# A Two-Helix Minibinder on a Mixed Helical Surface of Prephenate Dehydrogenase

The target is prephenate dehydrogenase, in a sequence that may represent one domain of it. The binder is an 84-residue minibinder that meets the target through two helices.

Target sequence: MQAIIEKLNENLKVVYRQALDADKKLDELQQQGHGKFASLFTKDAGFGFEAKRFKPYVLDVAADVDALSKSEQLDEEQLKKTVFKLQQLLQLLATFK

Starting binder sequence: MSKKEKYKKEFLDLILLQLDLIGILTEISEKLEKIYKKMKKKYPDSDDITKIYKALEKIINDIWDKKDEIFENAYDKVQKKKKQ

Predicted complex (target, then binder):
């Protein structure tokens, strides 16, 4: 479990940096009058909200990882969901460039 | 090791493998982007550099999708074993 938390935190550092850069680009595009943005994820991605920027999604995953690290019992479904949410962010950010 | 502990370990090992693959794909994407930016700065009008990068980006996205399929199936099999 400790190794999983360490790897999750390593990926969170990467996704947070990428999200800040992506959100800056989205801000610039909006300032240039380039259209209206849809929410970044549909409900199928497992997030309980919709947002037009990446940072709220990263903070949501960070809260999930923090909860997992403090739990005395392994919640396998929550762990799998957290990993899925993290990879959805990284995959979308990789295509956003 | 009990049956329950065996499948819990298998699940955690699948999670560890998934996280390692996520990290590798992310690193590859970052390195390719850095190389692409350097090449576009040097040859800004080259369509071939852009075509190569887009082809590699598509391949990486296909790998993400295939990884997802394989791991979802593997997780489902582990969960079914736990219920038997």
């Amino acid at each position: 479990m400790q190794a999983i938390i360490e790897k999750l935190n390593e990926n969170l550092k990467v996704v947070y940096r990428q999200a800040l850069d992506a959100d800056k680009k989205l801000d610039e595009l909006q300032q240039q009058g380039h259209g209206k943005f849809a929410s970044l994820f549909t409900k199928d991605a497992g997030f309980g909200f919709e947002a037009k920027r990446f940072k709220p999604y990263v903070l949501d995953v960070a809260a999930d990882v923090d909860a997992l690290s403090k739990s005395e019992q392994l919640d396998e479904e929550q762990l799998k969901k957290t990993v899925f949410k993290l990879q959805q962010l990284l995959q979308l950010l990789a295509t956003f460039k | 090791m009990s049956k329950k502990e065996k499948y819990k370990k298998e699940f955690l090992d699948l999670i560890l493998l998934q996280l390692d693959l996520i990290g590798i794909l992310t690193e590859i994407s970052e390195k390719l982007e850095k190389i692409y930016k350097k090449m576009k700065k040097k040859y800004p009008d080259s369509d071939d550099i852009t075509k190569i990068y887009k082809a590699l980006e598509k391949i990486i996205n296909d790998i993400w999708d295939k990884k997802d399929e394989i791991f979802e199936n593997a997780y489902d099999k582990v969960q079914k074993k736990k219920k038997q």

The chemical problem is a helical surface with two characters. Apolar target residues, among them Ile4, Leu8, Leu79, Val83, Phe84 and Leu90, offer a greasy strip that excludes water. Around them stand charged and polar target residues: Lys7, Arg17, Lys80 and Lys97 are basic, Glu76 and Glu77 acidic, and Gln87 and Gln91 neutral hydrogen-bonding partners. A binder must cover the strip without leaving the polar groups unsatisfied.

In the starting model, the binder's first helix laid Leu12, Ile15, Leu16 and Leu19 against the apolar strip, while its Asp20, Glu30 and Glu33 formed salt bridges with target Lys7, Arg17 and Lys97. The second helix placed Trp64, Asp65, Lys67 and Asp68 near target Gln87 and Gln91, and Glu72 and Lys82 paired with target Lys80 and Glu76.

All structures and binding changes described here were computed by a model that scores predicted interfaces; none was measured. Each mutant is compared with the template, the best design up to that point.

1. The first mutant carried Leu16→Phe, on the binder's first helix. The change is predicted to impair binding, and the template stayed as it was. Leu16 had packed against target Ala3, Ile4 and Lys7; Phe16 kept only Ala3. Nearby, binder Leu19 lost Ile4 and Asp20 lost its packing on Lys7. The larger, rigid aromatic ring probably fitted this part of the surface less well than leucine.

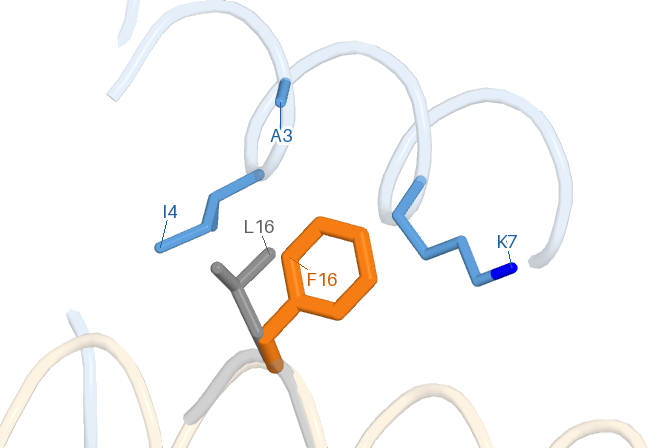
Close-up of Leu16→Phe with target residues Ala3, Ile4 and Lys7; the old side chain is gray, the new one orange and the target's residues blue. Each close-up shows one of several predicted models, with close polar atoms joined by dashes; only those that persist from model to model count as bonds in the text.

2. Leu19→Asn/Ser29→Ala altered two positions on the first helix. The pair underperforms in silico, and the template was kept. Leu19 had packed on target Ile4, Lys7, Leu8 and Val83. Asn19 hydrogen-bonded to Asn11 and to the backbone of Lys7, but its packing shrank to Leu8. Ser29, which had made only slight contact with target Ala94 and Lys97, lost even that as alanine. Putting a polar amide among apolar neighbors is a likely cost, though the two changes were not separated.

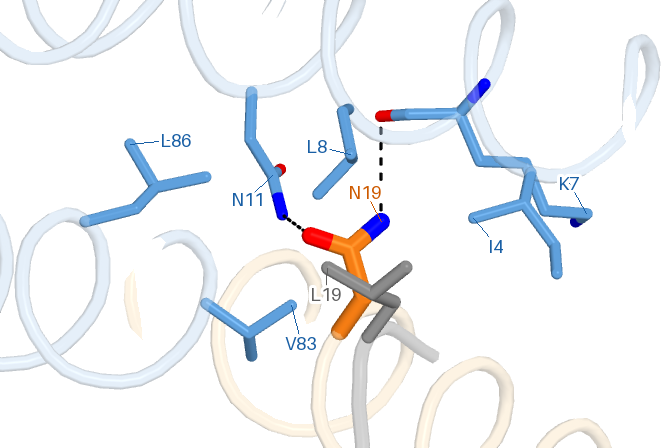
Close-up of Leu19→Asn with target residues Ile4, Lys7, Leu8, Asn11, Val83 and Leu86.

3. Thr26→Ser, further along the first helix, is predicted to be neutral, so the template did not change. Thr26 had only grazed target Val14, Gln18 and Leu90. Ser26 gained a hydrogen bond to Gln18 but gave up a methyl group. Those two effects may roughly cancel, as both side chains are small and carry a hydroxyl.

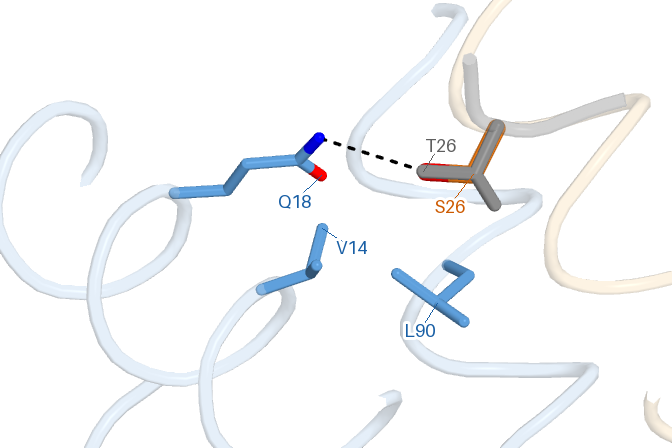
Close-up of Thr26→Ser with target residues Val14, Gln18 and Leu90.

4. Glu30→Arg reversed a charge on the first helix. The mutant is computed to bind about as well as the template, which was retained. Glu30 had formed a salt bridge with target Arg17 and a hydrogen bond to Gln18; Arg30 held no steady target contact. Losing an ion pair would ordinarily suggest a penalty, and the contacts do not explain why none was predicted. Small packing gains by binder Phe11 and Thr26 were offset by losses at Leu19, Asp20 and Asp65.

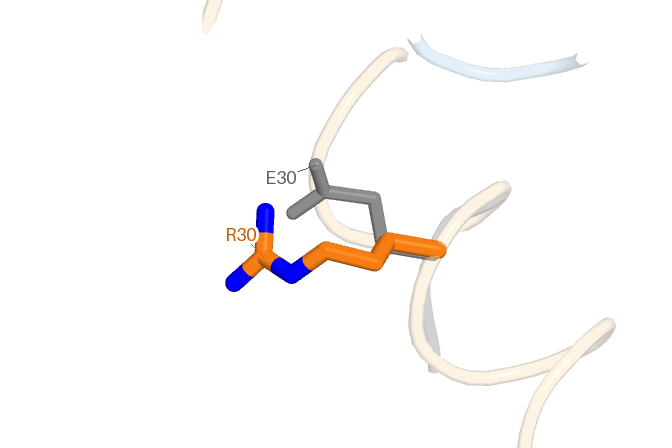
Close-up of Glu30→Arg, with the old binder laid onto the new pose and no target residue close enough to be drawn.

5. Gln79→Glu, near the end of the second helix, is computed to be neither favorable nor unfavorable. The template again stood. Gln79 had lain at the margin of target Glu76 and Glu77, with little contact. Glu79 brought a negative charge close to Glu77, which should repel it, yet no net cost was predicted. The edge of an interface is often exposed to water, which may have softened the repulsion.

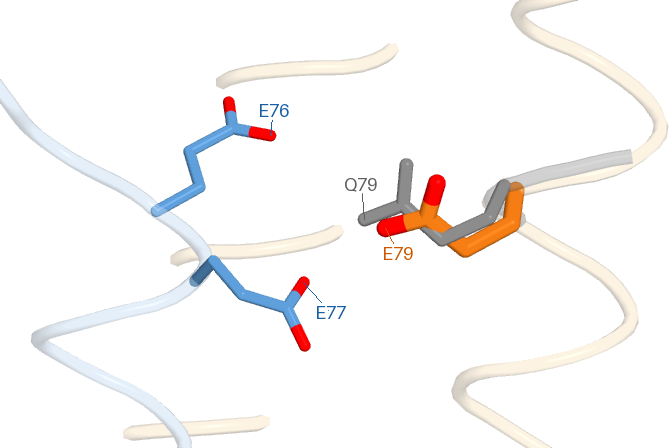
Close-up of Gln79→Glu with target residues Glu76 and Glu77.

6. Phe11→Met/Gln18→Tyr, both on the first helix, is predicted to be deleterious as a pair, and neither change was carried forward. Met11 still packed on target Glu76, as Phe11 had. Gln18 had made little contact, whereas Tyr18 packed on Val83 and Gln87. Around them, however, binder Ile15 lost Val83, Leu19 lost Ile4, and Glu33 lost its salt bridge with Lys97. The bulk of tyrosine may have disturbed its neighbors, but this mutant alone cannot say which change was responsible.

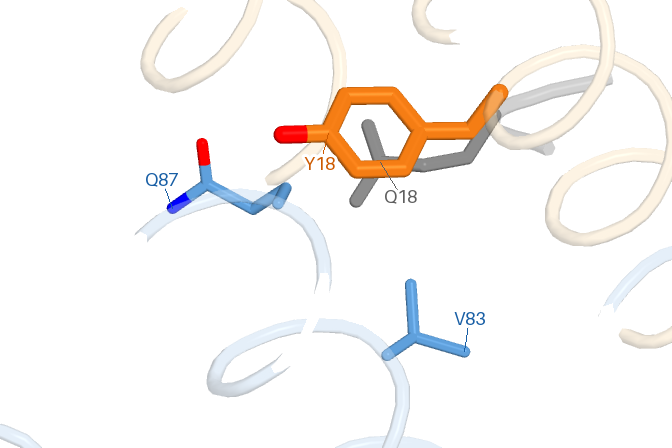
Close-up of Gln18→Tyr with target residues Val83 and Gln87.

7. Glu33→Lys/Tyr75→Trp joined a change on the first helix to one on the second. Together they are predicted to bind worse, so the template remained in place. Glu33 had packed on and paired with target Lys97; Lys33 instead hydrogen-bonded to the backbones of Leu93, Ala94 and Phe96. Trp75 kept the packing of Tyr75 on Lys80 and added Glu77. Exchanging an attraction to Lys97 for a like charge is a plausible liability, but the share of each change is unknown.

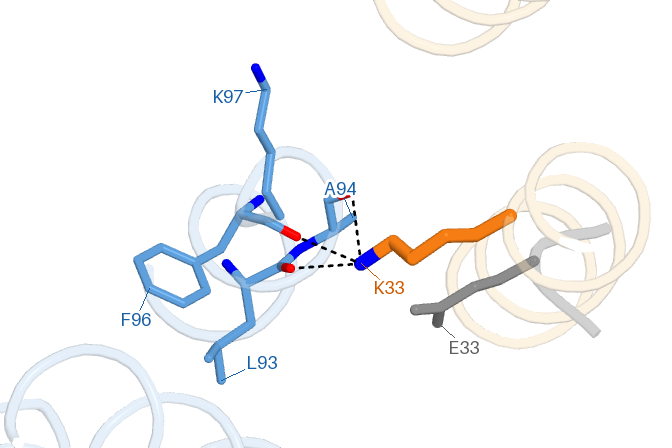
Close-up of Glu33→Lys with target residues Leu93, Ala94, Phe96 and Lys97.

8. Leu19→Met returned to the first helix and is predicted to be neutral; the template was not replaced. Met19 kept the packing of Leu19 on target Lys7, Leu8 and Val83, losing only Ile4. Methionine is apolar and close to leucine in size, which probably explains why it was tolerated. Other contacts shifted as well, including the loss of the salt bridge between binder Glu30 and target Arg17.

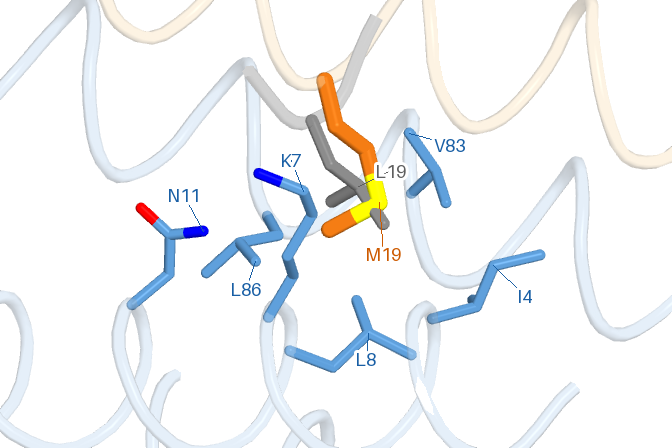
Close-up of Leu19→Met with target residues Ile4, Lys7, Leu8, Asn11, Val83 and Leu86.

9. Ile15→Gln is computed to be unfavorable, leaving the template unchanged. On the first helix, Ile15 had packed against target Ile4, Leu79 and Val83, all of them apolar. Gln15 retained only Leu79 and gained no hydrogen bond to the target. The likely reason is that a polar amide was placed on the greasy strip without a partner to repay it.

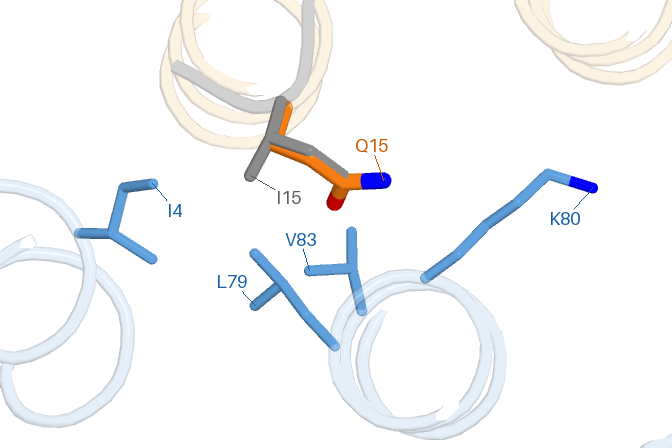
Close-up of Ile15→Gln with target residues Ile4, Leu79, Lys80 and Val83.

10. Leu19→His is predicted to bind much worse, and the template held. His19 kept packing on target Ile4 and Lys7 and gained a hydrogen bond to Asn11, but it lost the apolar contacts of Leu19 with Leu8 and Val83. Binder Leu12 and Leu16 also lost packing nearby. One hydrogen bond seems a poor exchange for the hydrophobic cover that leucine supplied.

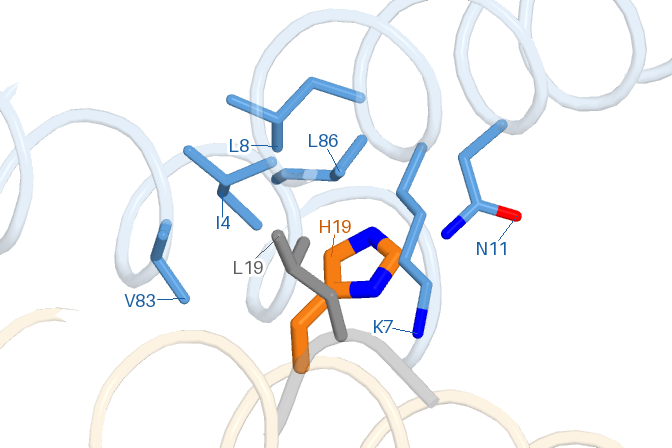
Close-up of Leu19→His with target residues Ile4, Lys7, Leu8, Asn11, Val83 and Leu86.

11. Asp68→Arg, on the second helix, is predicted to improve binding. It was carried forward, and the mutant became the new template. Asp68 had hydrogen-bonded to target Gln87. Arg68 gave up that bond but packed on both Phe84 and Gln87, while binder Asn61 and Trp64 gained hydrogen bonds to Gln91 and Gln87. Arginine's greater length probably let it cover more of the target than the short aspartate could.

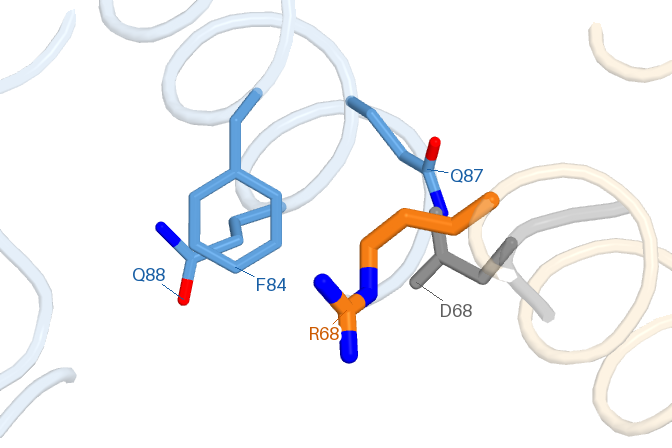
Close-up of Asp68→Arg with target residues Phe84, Gln87 and Gln88.

12. Glu30→Arg/Lys67→Arg was built on the Arg68 template. This mutant underperforms in silico, and Arg68 alone was retained. Glu30 had hydrogen-bonded to target Gln18; Arg30 again found no steady contact. On the second helix, Arg67 preserved the hydrogen bond of Lys67 to Gln87 and added packing on it. The lost polar contact at position 30 may have contributed, but Arg30 alone was neutral in the earlier template, so the source of the penalty remains open.

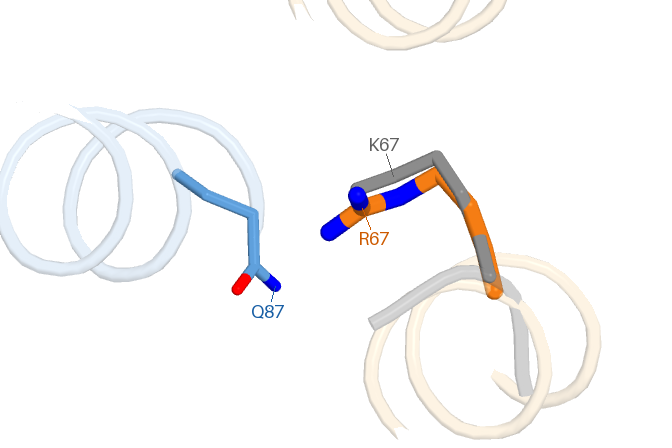
Close-up of Lys67→Arg with target residue Gln87.

13. Gln79→Tyr is predicted to be deleterious, and the template persisted. In the current model, Gln79 hydrogen-bonded to target Glu76, Glu77 and Lys80; Tyr79 made no steady contact with the target. Binder Tyr7, on the other helix, gained packing and a hydrogen bond at Glu76, but this did not rescue the prediction. The likely loss is that of a compact polar group among charged neighbors.

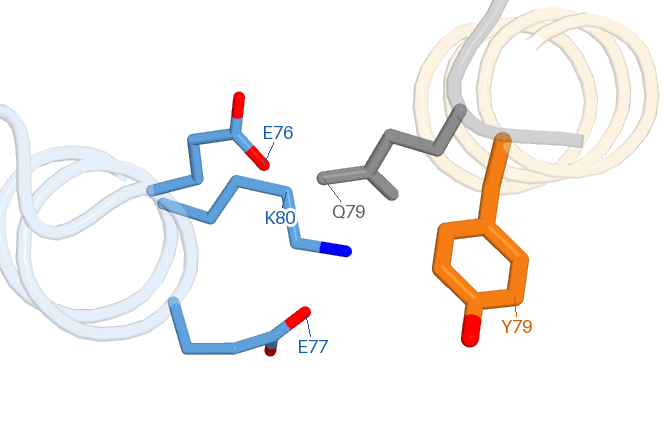
Close-up of Gln79→Tyr with target residues Glu76, Glu77 and Lys80.

14. Leu16→Ala/Trp64→Phe trimmed one side chain on each helix. The pair outperforms the template in silico and replaced it. Ala16 kept only the Lys7 contact of Leu16, which had also touched target Ala3 and Ile4. Phe64 held Gln87 and Gln91 and its backbone hydrogen bond to Gln87, losing the packing of Trp64 on Leu90. Binder Tyr7 now engaged Glu76, and Ile22 packed on Gln87. Less bulk may have eased the fit between the helices and the target, but the gain cannot be assigned to either change.

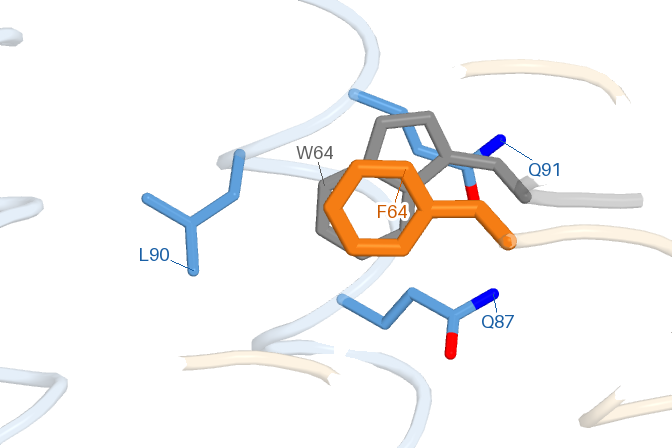
Close-up of Trp64→Phe with target residues Gln87, Leu90 and Gln91.

15. Lys6→Arg, near the start of the first helix, is predicted to be neutral, and the template was left alone. Neither Lys6 nor Arg6 made a steady target contact, and both are positively charged, so little difference would be expected. Binder Tyr7 lost its contacts with target Glu76 in this model, without a predicted penalty.

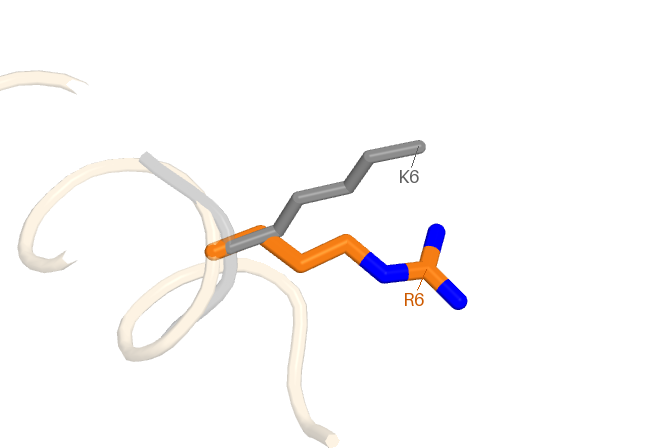
Close-up of Lys6→Arg, with no target residue close enough to be drawn.

16. Gln18→Tyr, now tried by itself, is predicted to impair binding severely. The template kept Gln18. That glutamine had packed on target Phe84; Tyr18 packed on Val83, Phe84 and Gln87 and hydrogen-bonded to Gln87. More local contact thus accompanied a much poorer prediction. Binder Tyr7 lost Glu76 and Arg68 lost a hydrogen bond to Gln88, yet these losses do not clearly account for so large an effect.

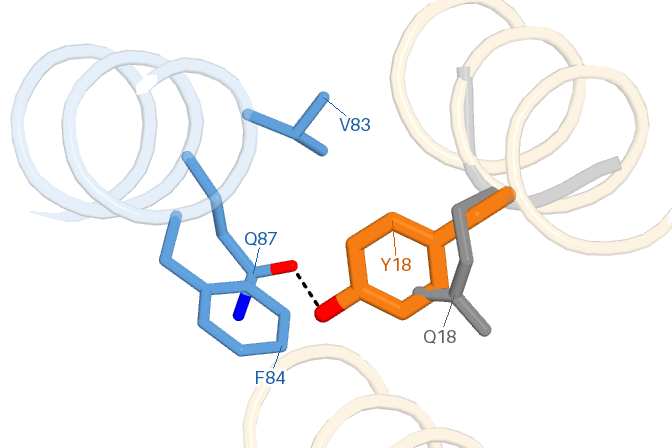
Close-up of Gln18→Tyr with target residues Val83, Phe84 and Gln87.

17. Ile28→Ala, on the first helix, is computed to have no appreciable effect on binding, and the template was unaltered. Neither side chain made a steady target contact. Removing apolar bulk there therefore cost nothing at the modeled interface, which probably explains the result.

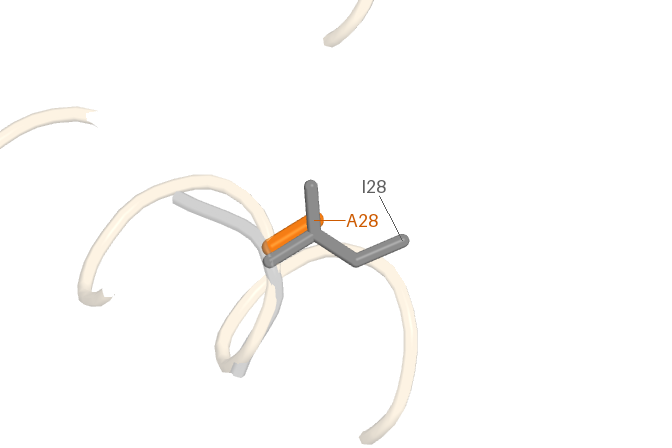
Close-up of Ile28→Ala, with no target residue close enough to be drawn.

18. Asn61→Asp, on the second helix, is likewise predicted to be neutral, and the template went forward without it. Asn61 and Asp61 both hydrogen-bonded to target Gln91. The two side chains are nearly equal in size, and neutral Gln91 can accommodate either, a reasonable explanation for the similar result. Binder Tyr7 again lost its contacts with Glu76.

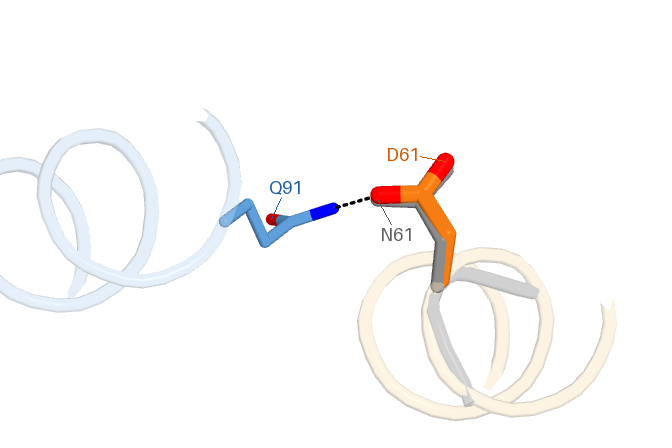
Close-up of Asn61→Asp with target residue Gln91.

19. Gln18→Tyr/Asn61→Asp combined two changes already seen singly. The mutant is predicted to bind much worse than the template, which was kept. Tyr18 packed on target Val83 and Phe84 and hydrogen-bonded to Gln87. Asp61 held Gln91 through both side chain and backbone and also packed on Thr95. Since Asp61 alone was neutral and Tyr18 alone strongly unfavorable, tyrosine is the probable source of the loss, although the added contacts do not reveal how.

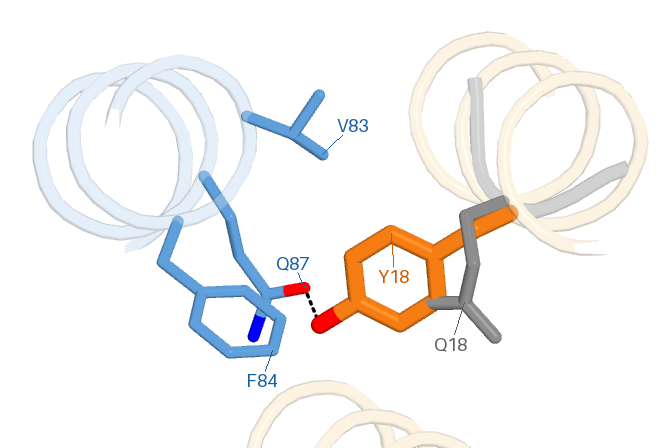
Close-up of Gln18→Tyr, from the mutant that also carried Asn61→Asp, with target residues Val83, Phe84 and Gln87.

The best design overall was the template after the final comparison. It differs from the start by Leu16→Ala, Trp64→Phe and Asp68→Arg, and is predicted to bind much better than the starting design.

Final binder sequence: MSKKEKYKKEFLDLIALQLDLIGILTEISEKLEKIYKKMKKKYPDSDDITKIYKALEKIINDIFDKKREIFENAYDKVQKKKKQ

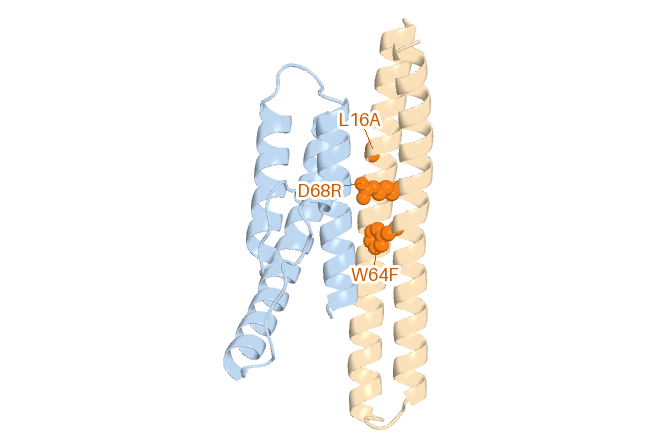
The whole final complex, with the target pale blue, the binder pale orange and the side chains that differ from the start shown as orange spheres.

## What this target wants from a binder

The predictions favor an apolar core on the first helix. Position 15 wants isoleucine rather than glutamine against target Ile4, Leu79 and Val83. Position 19 wants leucine or methionine over Lys7, Leu8 and Val83; histidine was strongly disfavored, and asparagine fared poorly alongside another change. Position 16 disfavors phenylalanine and accepts alanine, at least beside Phe64. Position 18 should keep glutamine, since every mutant with tyrosine there was predicted to be worse.

On the second helix, arginine at 68 is the clearest single gain, reaching target Phe84. Phenylalanine at 64 suits Gln87 and Gln91 when paired with Ala16, though its own contribution is unresolved. Position 79 tolerates glutamine or glutamate, but not tyrosine.

Charge deserves more caution. Glu33 opposite target Lys97 is sensible to keep, but its replacement was tested only together with Trp75. Arg30 was neutral alone and unfavorable with Arg67. Positions 6, 26, 28 and 61 tolerated the conservative or trimming changes tried. Asp20, Glu72 and Lys82 form modeled salt bridges with target Lys7, Lys80 and Glu76, but were never varied, so their importance is only inferred.

The broader lesson is that added contacts alone did not foretell a better prediction. What to avoid is polarity on the apolar strip and excess bulk at positions 16 and 18.